The target is a G domain-containing protein from a Bacillota bacterium, and the sequence used here may be just one domain of it. The site combines a strand, the loop leading into it and a helix near the C-terminus.

Target sequence: MDEIIAVVGNCAAGKTTLVKNLNDLGYNARNVPQEHSEVRRLWKYKRPTVLVMLTCTFETACKRRPSFAWSEKQLQIQQQRLKFAREECDLLIITDPLSIDEVTQTVVDFLEKRSRANEQTNHS

The starting binder was a 116-residue nanobody: QVQLVESGGGLVQPGGRLRLSCAASGFTFSGYLMQWYRQSPGTERELVAAITYGGRRKDYGDSVKGRFTISRDNAKTTVYLEMNSLKPEDTATYYCSAFFLSRDYWGRGTQVTVSS

Folding the sequences together gives this model.
């Protein structure tokens, strides 16, 4: 498990919990606060082998964190800061209809699928 | 509903080239891993190429490295396999596959025949 997993996404998309779950399983994952940064590709500073992007709608963000004063305009600004991550990520997950366990399993299954592909293509 | 449709197969001479296309539909904003597999009669299905959603990672089977190139156009939801320097052993049915939300989806395949 030599993967270095960078996780990006808008607020309330599930990044913090996903990173915790992945690290509890023995992966090397970290939350990169790309949604708060004017650096186009902030995640690259960690030299990740995998870039995962999570996203959710404004409506879902409000439902997940109802005591926070959400601004749709602020979430749109976060999406602009995430433009390059969306274009360049290895895995994009829309988390609105998914539980955190389902999001975690989706990432795990993706990493396993890539690992098997590498063994078939690079292993002699 | 996810649907994959391959095209571009055919009969070519050794040393020739073909471009396969896979039109994908039924995805919404989620990223997906795209792969090409092939299988000829009497052999096991083998991975030919794979490409991640953003296209930054590409993997190839040893037998096709340097000859085949995978690419994707996410605006058109289409994946390509550029096949050059074709050999008779490349003769197979080529299948497009998507890995999406922990599930594999398959096209019906397109036949590539390389005949001397």
């Amino acid at each position: 498990m030599d993967e270095i997993i960078a996780v990006v996404g808008n607020c309330a998309a599930g990044k913090t919990t996903l990173v915790k779950n992945l690290n509890d399983l023995g992966y090397n994952a970290r939350n990169v606060p790309q949604e708060h940064s004017e650096v186009r590709r902030l995640w690259k500073y960690k030299r990740p082998t995998v870039l995962v992007m999570l996203t959710c709608t404004f409506e879902t963000a409000c439902k997940r964190r109802p005591s926070f004063a959400w601004s749709e305009k602020q979430l749109q600004i976060q999406q602009q800061r995430l433009k390059f991550a969306r274009e360049e990520c290895d895995l994009l997950i829309i988390t609105d209809p998914l539980s955190i366990d389902e999001v975690t399993q989706t990432v795990v299954d993706f990493l396993e699928k890539r690992s098997r592909a590498n063994e078939q293509t690079n292993h002699s | 509903q996810v649907q994959l449709v391959e095209s571009g197969g055919g009969l070519v001479q050794p040393g020739g080239r073909l471009r396969l296309s896979c039109a994908a539909s039924g995805f919404t904003f989620s990223g997906y891993l795209m792969q090409w597999y092939r299988q000829s009669p009497g052999t096991e299905r083998e991975l030919v190429a794979a490409i991640t959603y953003g296209g930054r990672r590409k993997d190839y089977g040893d037998s096709v490295k340097g000859r085949f190139t995978i690419s994707r156009d996410n605006a058109k939801t289409t994946v390509y396999l550029e096949m050059n320097s074709l050999k008779p052993e490349d003769t197979a049915t080529y299948y497009c596959s998507a890995f999406f939300l922990s599930r594999d989806y398959w096209g019906r395949g397109t036949q590539v025949t390389v005949s001397s």

Numbering is sequential along each chain and follows no antibody scheme. All the structures and binding outcomes here were computed, and none was measured.

At the start, the nanobody's CDR1 and CDR2 made backbone hydrogen bonds to target C89, D90 and L92, while CDR3 met target D109 and K113 on the helix. Each candidate added two swaps to the baseline, meaning the best design so far. Since they came in pairs, no outcome can be pinned on one swap.

The first candidate, Q35N with Y53T, was predicted to weaken binding greatly. Binder Q35 had only grazed target K113 and A117, but Y53 had rested against target C89 and L92 while its backbone bonded to D90. Threonine cannot cover the same surface as an aromatic ring, which may have mattered. The candidate had no reliable modelled pose, so its new contacts are unknown.

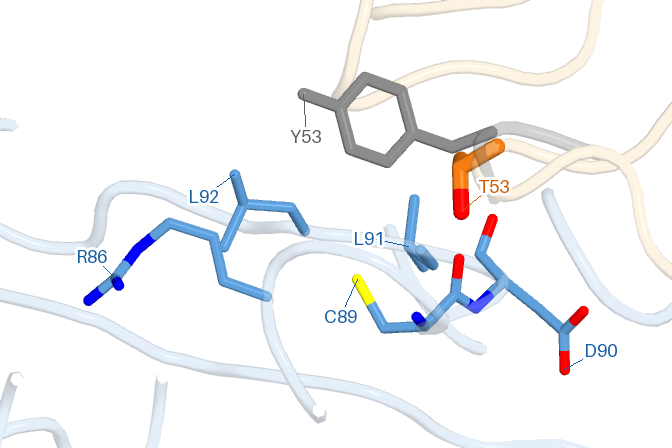
Y53T overlaid on the baseline pose near target C89, D90 and L92, with the old side chain gray, the new one orange and target residues blue. Each close-up shows one of several predicted models, with close polar atoms joined by dashes; the discussion ignores those that don't recur across predictions.

L33G with D104Q was predicted to be very damaging. Binder L33 had leaned on target K113, and D104 had formed a salt bridge with that same lysine. Glycine offers no side chain and glutamine no charge, so both holds on K113 were probably compromised, though the resulting pose was uncertain.

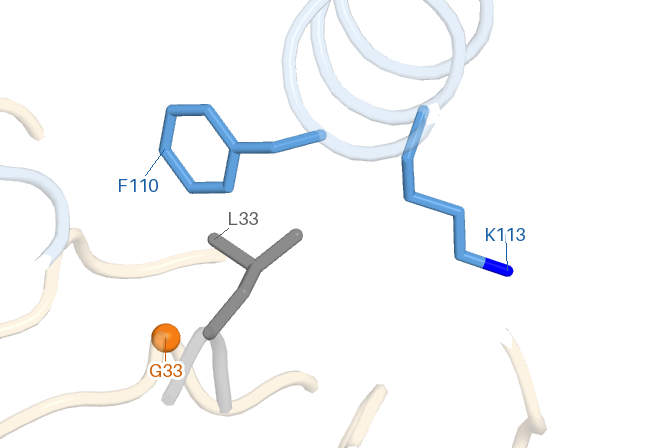
L33G overlaid on the baseline pose beside target F110 and K113.

For G54E with F99M, predicted binding was much weaker, again without a dependable pose. Binder G54 had made a backbone hydrogen bond to target C89, and F99 had lain against target D109 and K113. A glutamate may be unwelcome so near target E88 and D90, and methionine is more flexible than the ring it replaced.

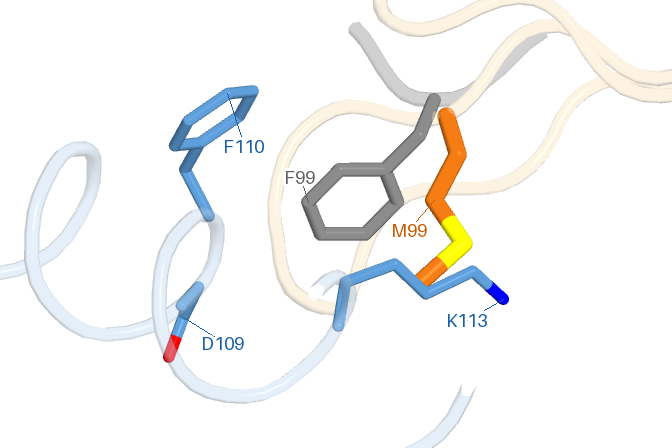
F99M overlaid on the baseline pose beside target D109, F110 and K113.

The predicted effect of T52S with S102V was strongly negative. Binder T52 had touched and hydrogen-bonded to target D90, and S102 had done the same with target D109. Serine keeps threonine's hydroxyl but lacks its methyl, while valine's side chain cannot hydrogen-bond to an aspartate. Either loss could have counted, but the complex was too uncertain to show it.

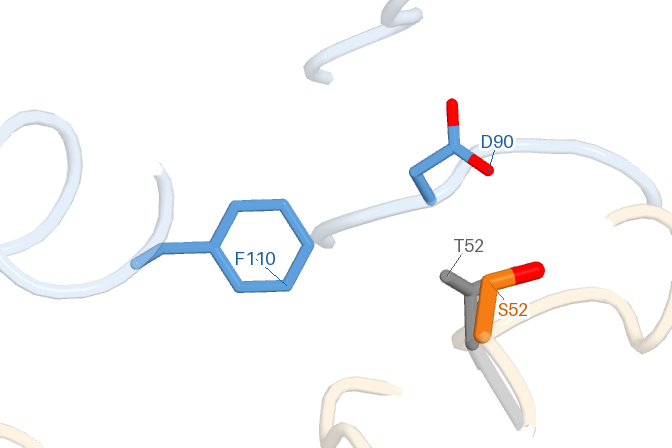
T52S overlaid on the baseline pose near target D90 and F110.

S30G with R57H was predicted to boost binding, and became the baseline. Binder position 30 only brushed target L92 and I94, before and after. R57 had hydrogen-bonded to target N118 but sat close to the like-charged target R114. H57 instead bonded to target D90 and the backbone of T49. A shorter, mostly neutral side chain plausibly eased the repulsion while finding new polar partners.

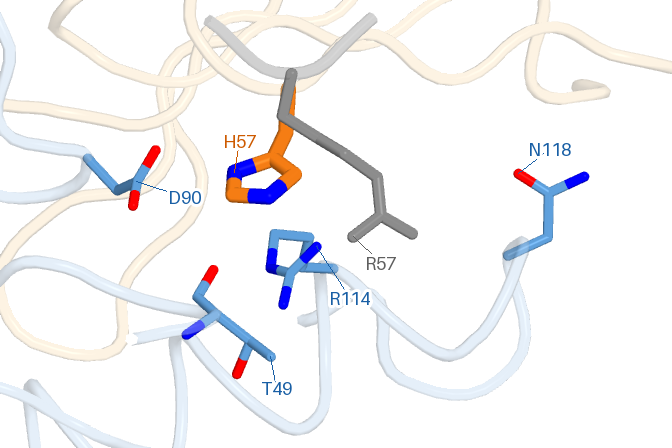
R57H among target T49, D90, R114 and N118.

T52G with S102K was predicted to diminish binding sharply, and no trustworthy pose emerged. Glycine removed the side chain with which binder T52 had bonded to target D90 and touched F110. Lysine might seem a natural partner for target D109, but it is much longer than the serine that had bonded there, and any benefit from its charge did not rescue the pair.

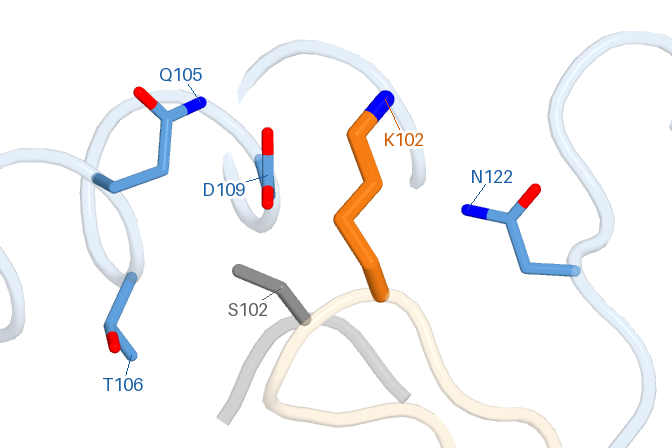
S102K overlaid on the baseline pose near target Q105, T106 and D109.

With L33Y and F99L, predicted binding was stronger, and both swaps were carried forward. Binder L33 had contacted target F110 and K113, and Y33 kept those contacts while reaching R114 as well. A tyrosine ring suits a patch made of a phenylalanine and the long stems of basic residues, so the wider coverage may have helped. Binder L99 touched target D109 and K113 just as F99 had. Binder R56 lost a hydrogen bond to the backbone of target P48.

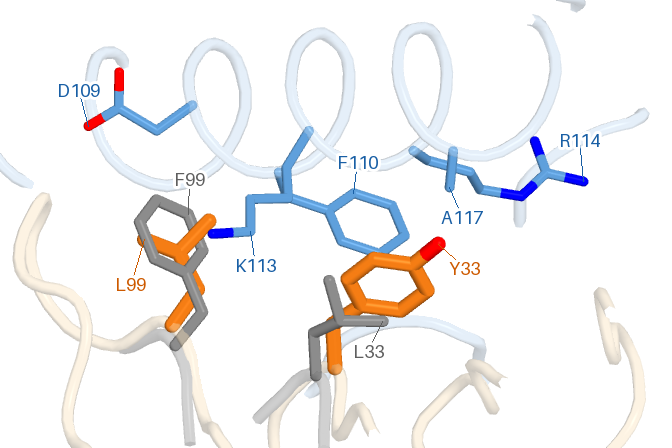
L33Y and F99L against target D109, F110, K113 and R114.

T52R with G54S was predicted to be highly damaging. Binder R52 replaced threonine's hydrogen bond to target D90 with a salt bridge, but also brought positive charge up against target R114. S54 kept the backbone bond to target C89, added another hydrogen bond to that backbone and touched E88. Meanwhile, binder H57 lost its bond to target T49. Repulsion and crowding may have outweighed the added contacts.

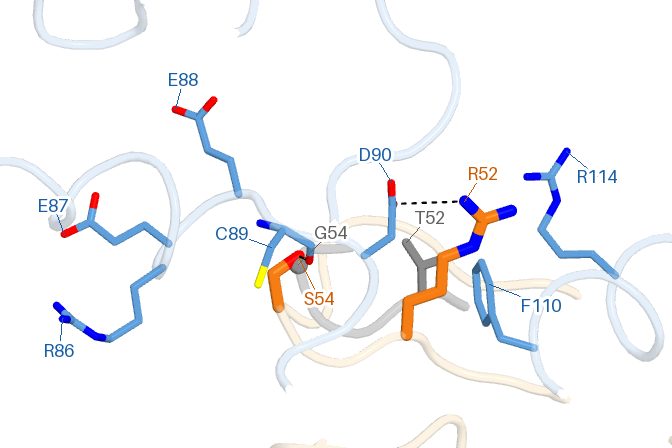
T52R and G54S near target E88, C89, D90 and R114.

Predicted binding fell steeply with L101I and S102Q. Binder L101 had contacted target L98, and S102 had hydrogen-bonded to target D109. Isoleucine branches closer to the backbone and glutamine reaches farther than serine, so either could have disturbed the fit of CDR3. With the pose unresolved, that remains a guess.

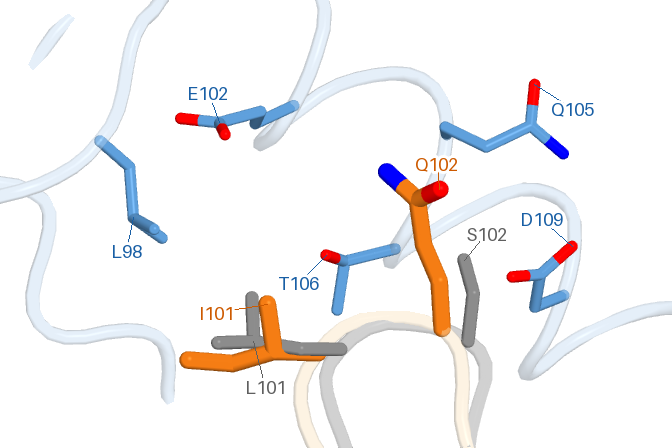
L101I and S102Q near target L98, T106 and D109.

G31S with Y53N was predicted to weaken binding severely and could not be placed with confidence. Binder G31 had bonded backbone to backbone with target L92, an approach that may leave little room for a side chain. Asparagine at 53, like threonine earlier, put a small polar group where a ring had covered target C89 and L92.

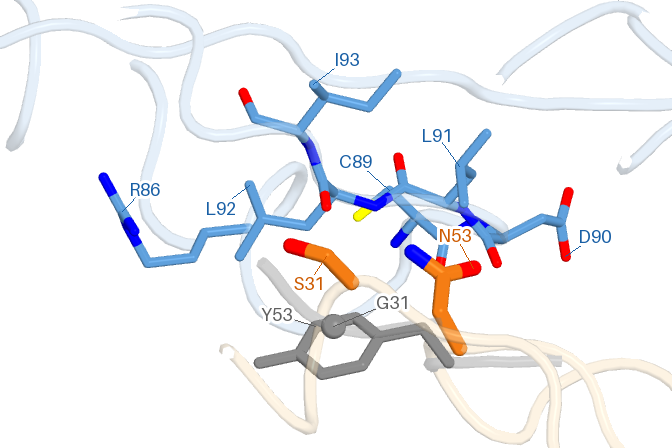
G31S and Y53N overlaid on the baseline pose along target C89, D90, L92 and I93.

F29Y with F100Y was predicted to be advantageous, and this candidate became the baseline. Binder Y29 kept the backbone bond to target I94 and the contact with P97, and now also nestled against I94. Position 100 had no persistent target contact with either ring. Elsewhere, binder S102 gained contact with target D109, while binder L99 and L101 lost theirs with target D109 and L98, respectively. Closer packing at the strand may have helped, but these mixed changes explain the gain only partly.

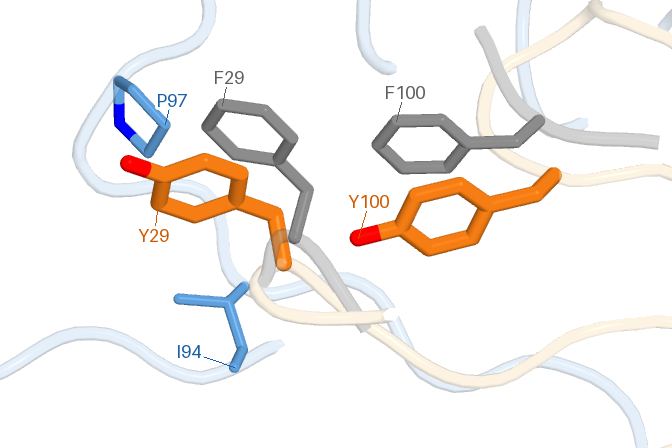
F29Y and F100Y, shown with target I94 and P97.

Y33I with D104N had a large negative predicted effect and no credible pose. Binder Y33 had spanned target F110, K113 and R114, which isoleucine would struggle to do. Asparagine resembles aspartate in shape but cannot keep the salt bridge to target K113. As with L33G and D104Q, the pair both shrank position 33 and neutralized position 104.

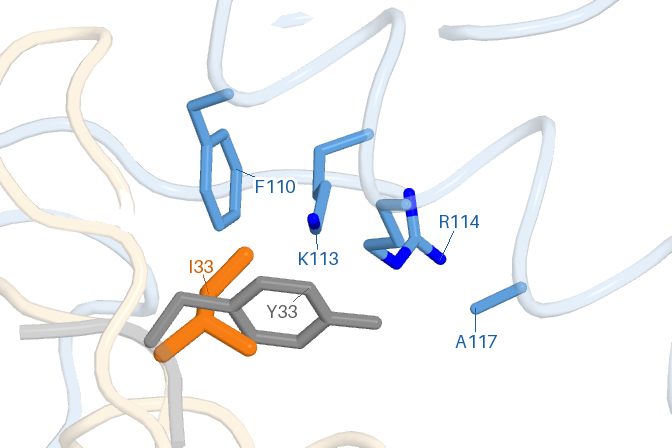
Y33I overlaid on the baseline pose beside target F110, K113 and R114.

H57E with L99V was predicted to diminish binding greatly. In this baseline, binder H57 hydrogen-bonded to target D90, R114 and the backbone of T49. E57 traded that network for a salt bridge with R114, and its charge may have sat poorly near D90. The shorter binder V99 kept contact with target K113 but lost F110, and binder S102 fitted less snugly against target D109.

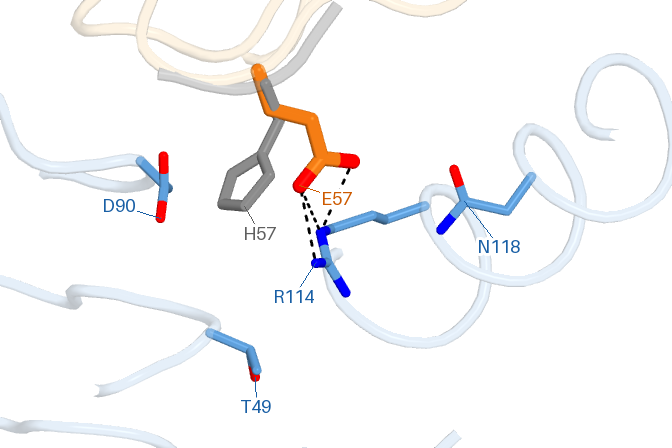
H57E among target T49, D90 and R114.

For Y33E with H57R, predicted binding was far weaker. Binder E33 formed a salt bridge with target R114 and still touched F110, but lost K113. R57 gave up histidine's hydrogen bonds and gained a salt bridge with target E3, while again sitting near the like-charged R114. Further out, binder Y32 gained contact with target L91 and T106, and binder D59 paired with target R114. Binder L47, L99 and S102 all lost packing against the helix. The new ion pairs apparently could not make up for the lost fit.

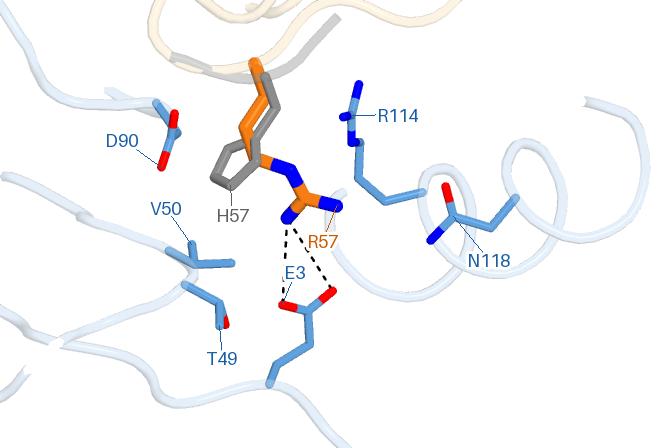
H57R near target E3, T49, D90 and R114.

Q35W with T52N was predicted to be strongly damaging. Binder W35 extended glutamine's contact with target K113 to A117, and N52 kept the bond to target D90 but lost F110. Binder S97, L99 and L101 picked up target contacts, yet Y33 came away from target K113 and H57 lost its bonds to target T49 and D90. The bulky tryptophan or the reshaped position 52 may have displaced those neighbors.

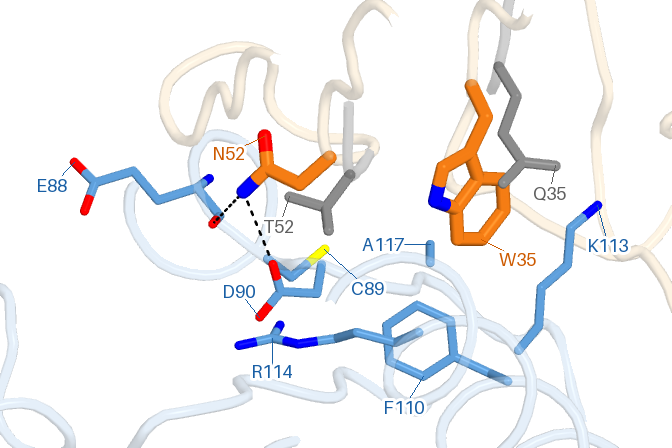
Q35W and T52N with target D90, F110, K113 and A117.

Y29E with Y53L was predicted to weaken binding substantially. Binder E29 found a salt bridge with target R86 and still touched I94, but lost the backbone bond to I94 and the contact with P97. L53 kept its backbone bond to target D90 and its contact with L92, but no longer reached C89. Binder H57 also loosened against target R114. The rings seem to have seated the loops better than their replacements did.

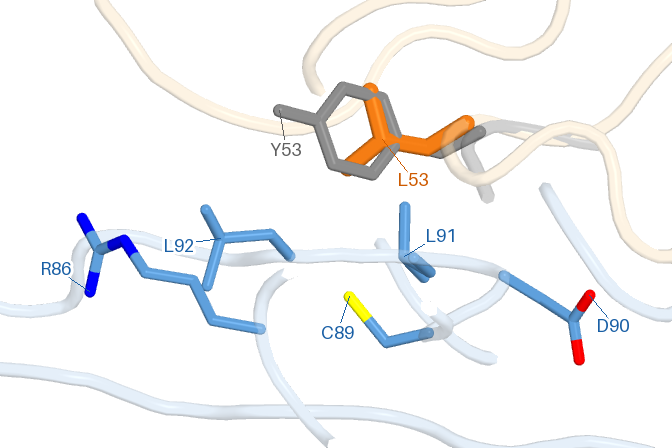
Y53L beside target C89, D90 and L92.

The predicted effect of Y33L with G54A was heavily negative. Returning binder position 33 to leucine kept target F110 and K113 but gave up R114, and binder L99 lost target F110. A54 preserved the backbone bond to target C89 and added contact with E88. Leucine had served at 33 in earlier baselines, so these modest changes do not fully explain the size of the drop.

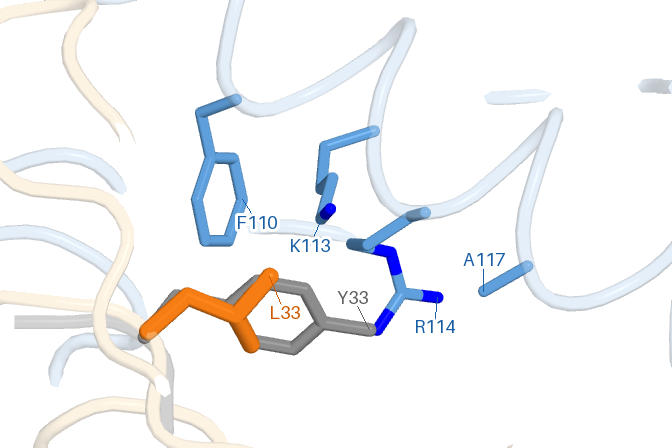
Y33L against target F110, K113 and R114.

With Y29G and G30L, predicted binding was much weaker. Binder G29 merely skimmed target L92 and I94, losing tyrosine's backbone bond to I94 and its packing against I94 and P97. L30 gained contact with target I93, which apparently was no substitute for anchoring position 29.

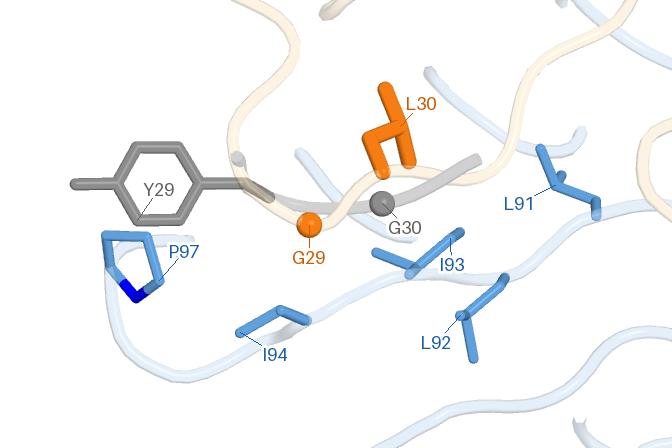
Y29G and G30L along target L92, I93, I94 and P97.

The best design overall was therefore the baseline carrying F29Y, S30G, L33Y, R57H, F99L and F100Y. Its predicted binding was far stronger than the starting nanobody's, and its interface was modelled with confidence.

Final sequence: QVQLVESGGGLVQPGGRLRLSCAASGFTYGGYYMQWYRQSPGTERELVAAITYGGRHKDYGDSVKGRFTISRDNAKTTVYLEMNSLKPEDTATYYCSALYLSRDYWGRGTQVTVSS

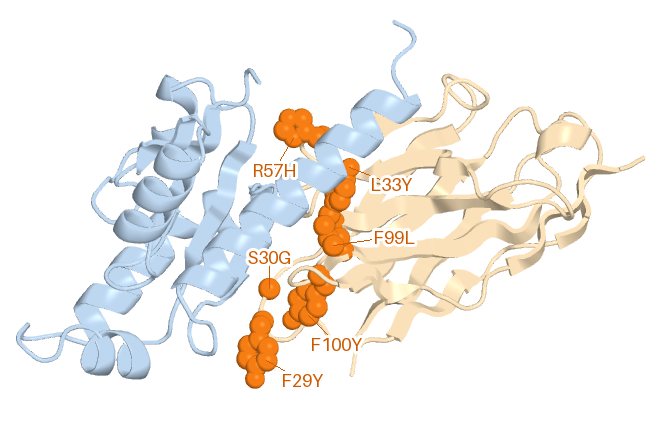
The whole final complex, with the target pale blue, the binder pale orange and the side chains that differ from the start as orange spheres.

For this target, the predictions favor a binder that follows the strand and its preceding loop closely, with binder Y29, G31, Y53 and G54 making backbone bonds to target I94, L92, D90 and C89, respectively. That stretch appears to want aromatic rings at 29 and 53 and glycine at 31 and 54. Around target D90 and R114, where opposite charges sit together, the preference is for compact polar side chains, namely binder T52 and H57, with R56 supplying a salt bridge to D90.

On the helix, the predictions favor binder Y33 and L99 over target F110 and K113, a small hydroxyl at 102 for target D109, and an acid at 104 for target K113. Framework residues L47 and K65 add contacts with target A117 and T121.

Bearing in mind that every swap had a partner, the changes to avoid are shrinking the aromatic rings at the interface, adding side chains at 31 or 54, neutralizing D104 and putting charge at 33, 52 or 57. Candidates that gained a salt bridge at the expense of existing packing or hydrogen bonds were consistently predicted to bind much more weakly.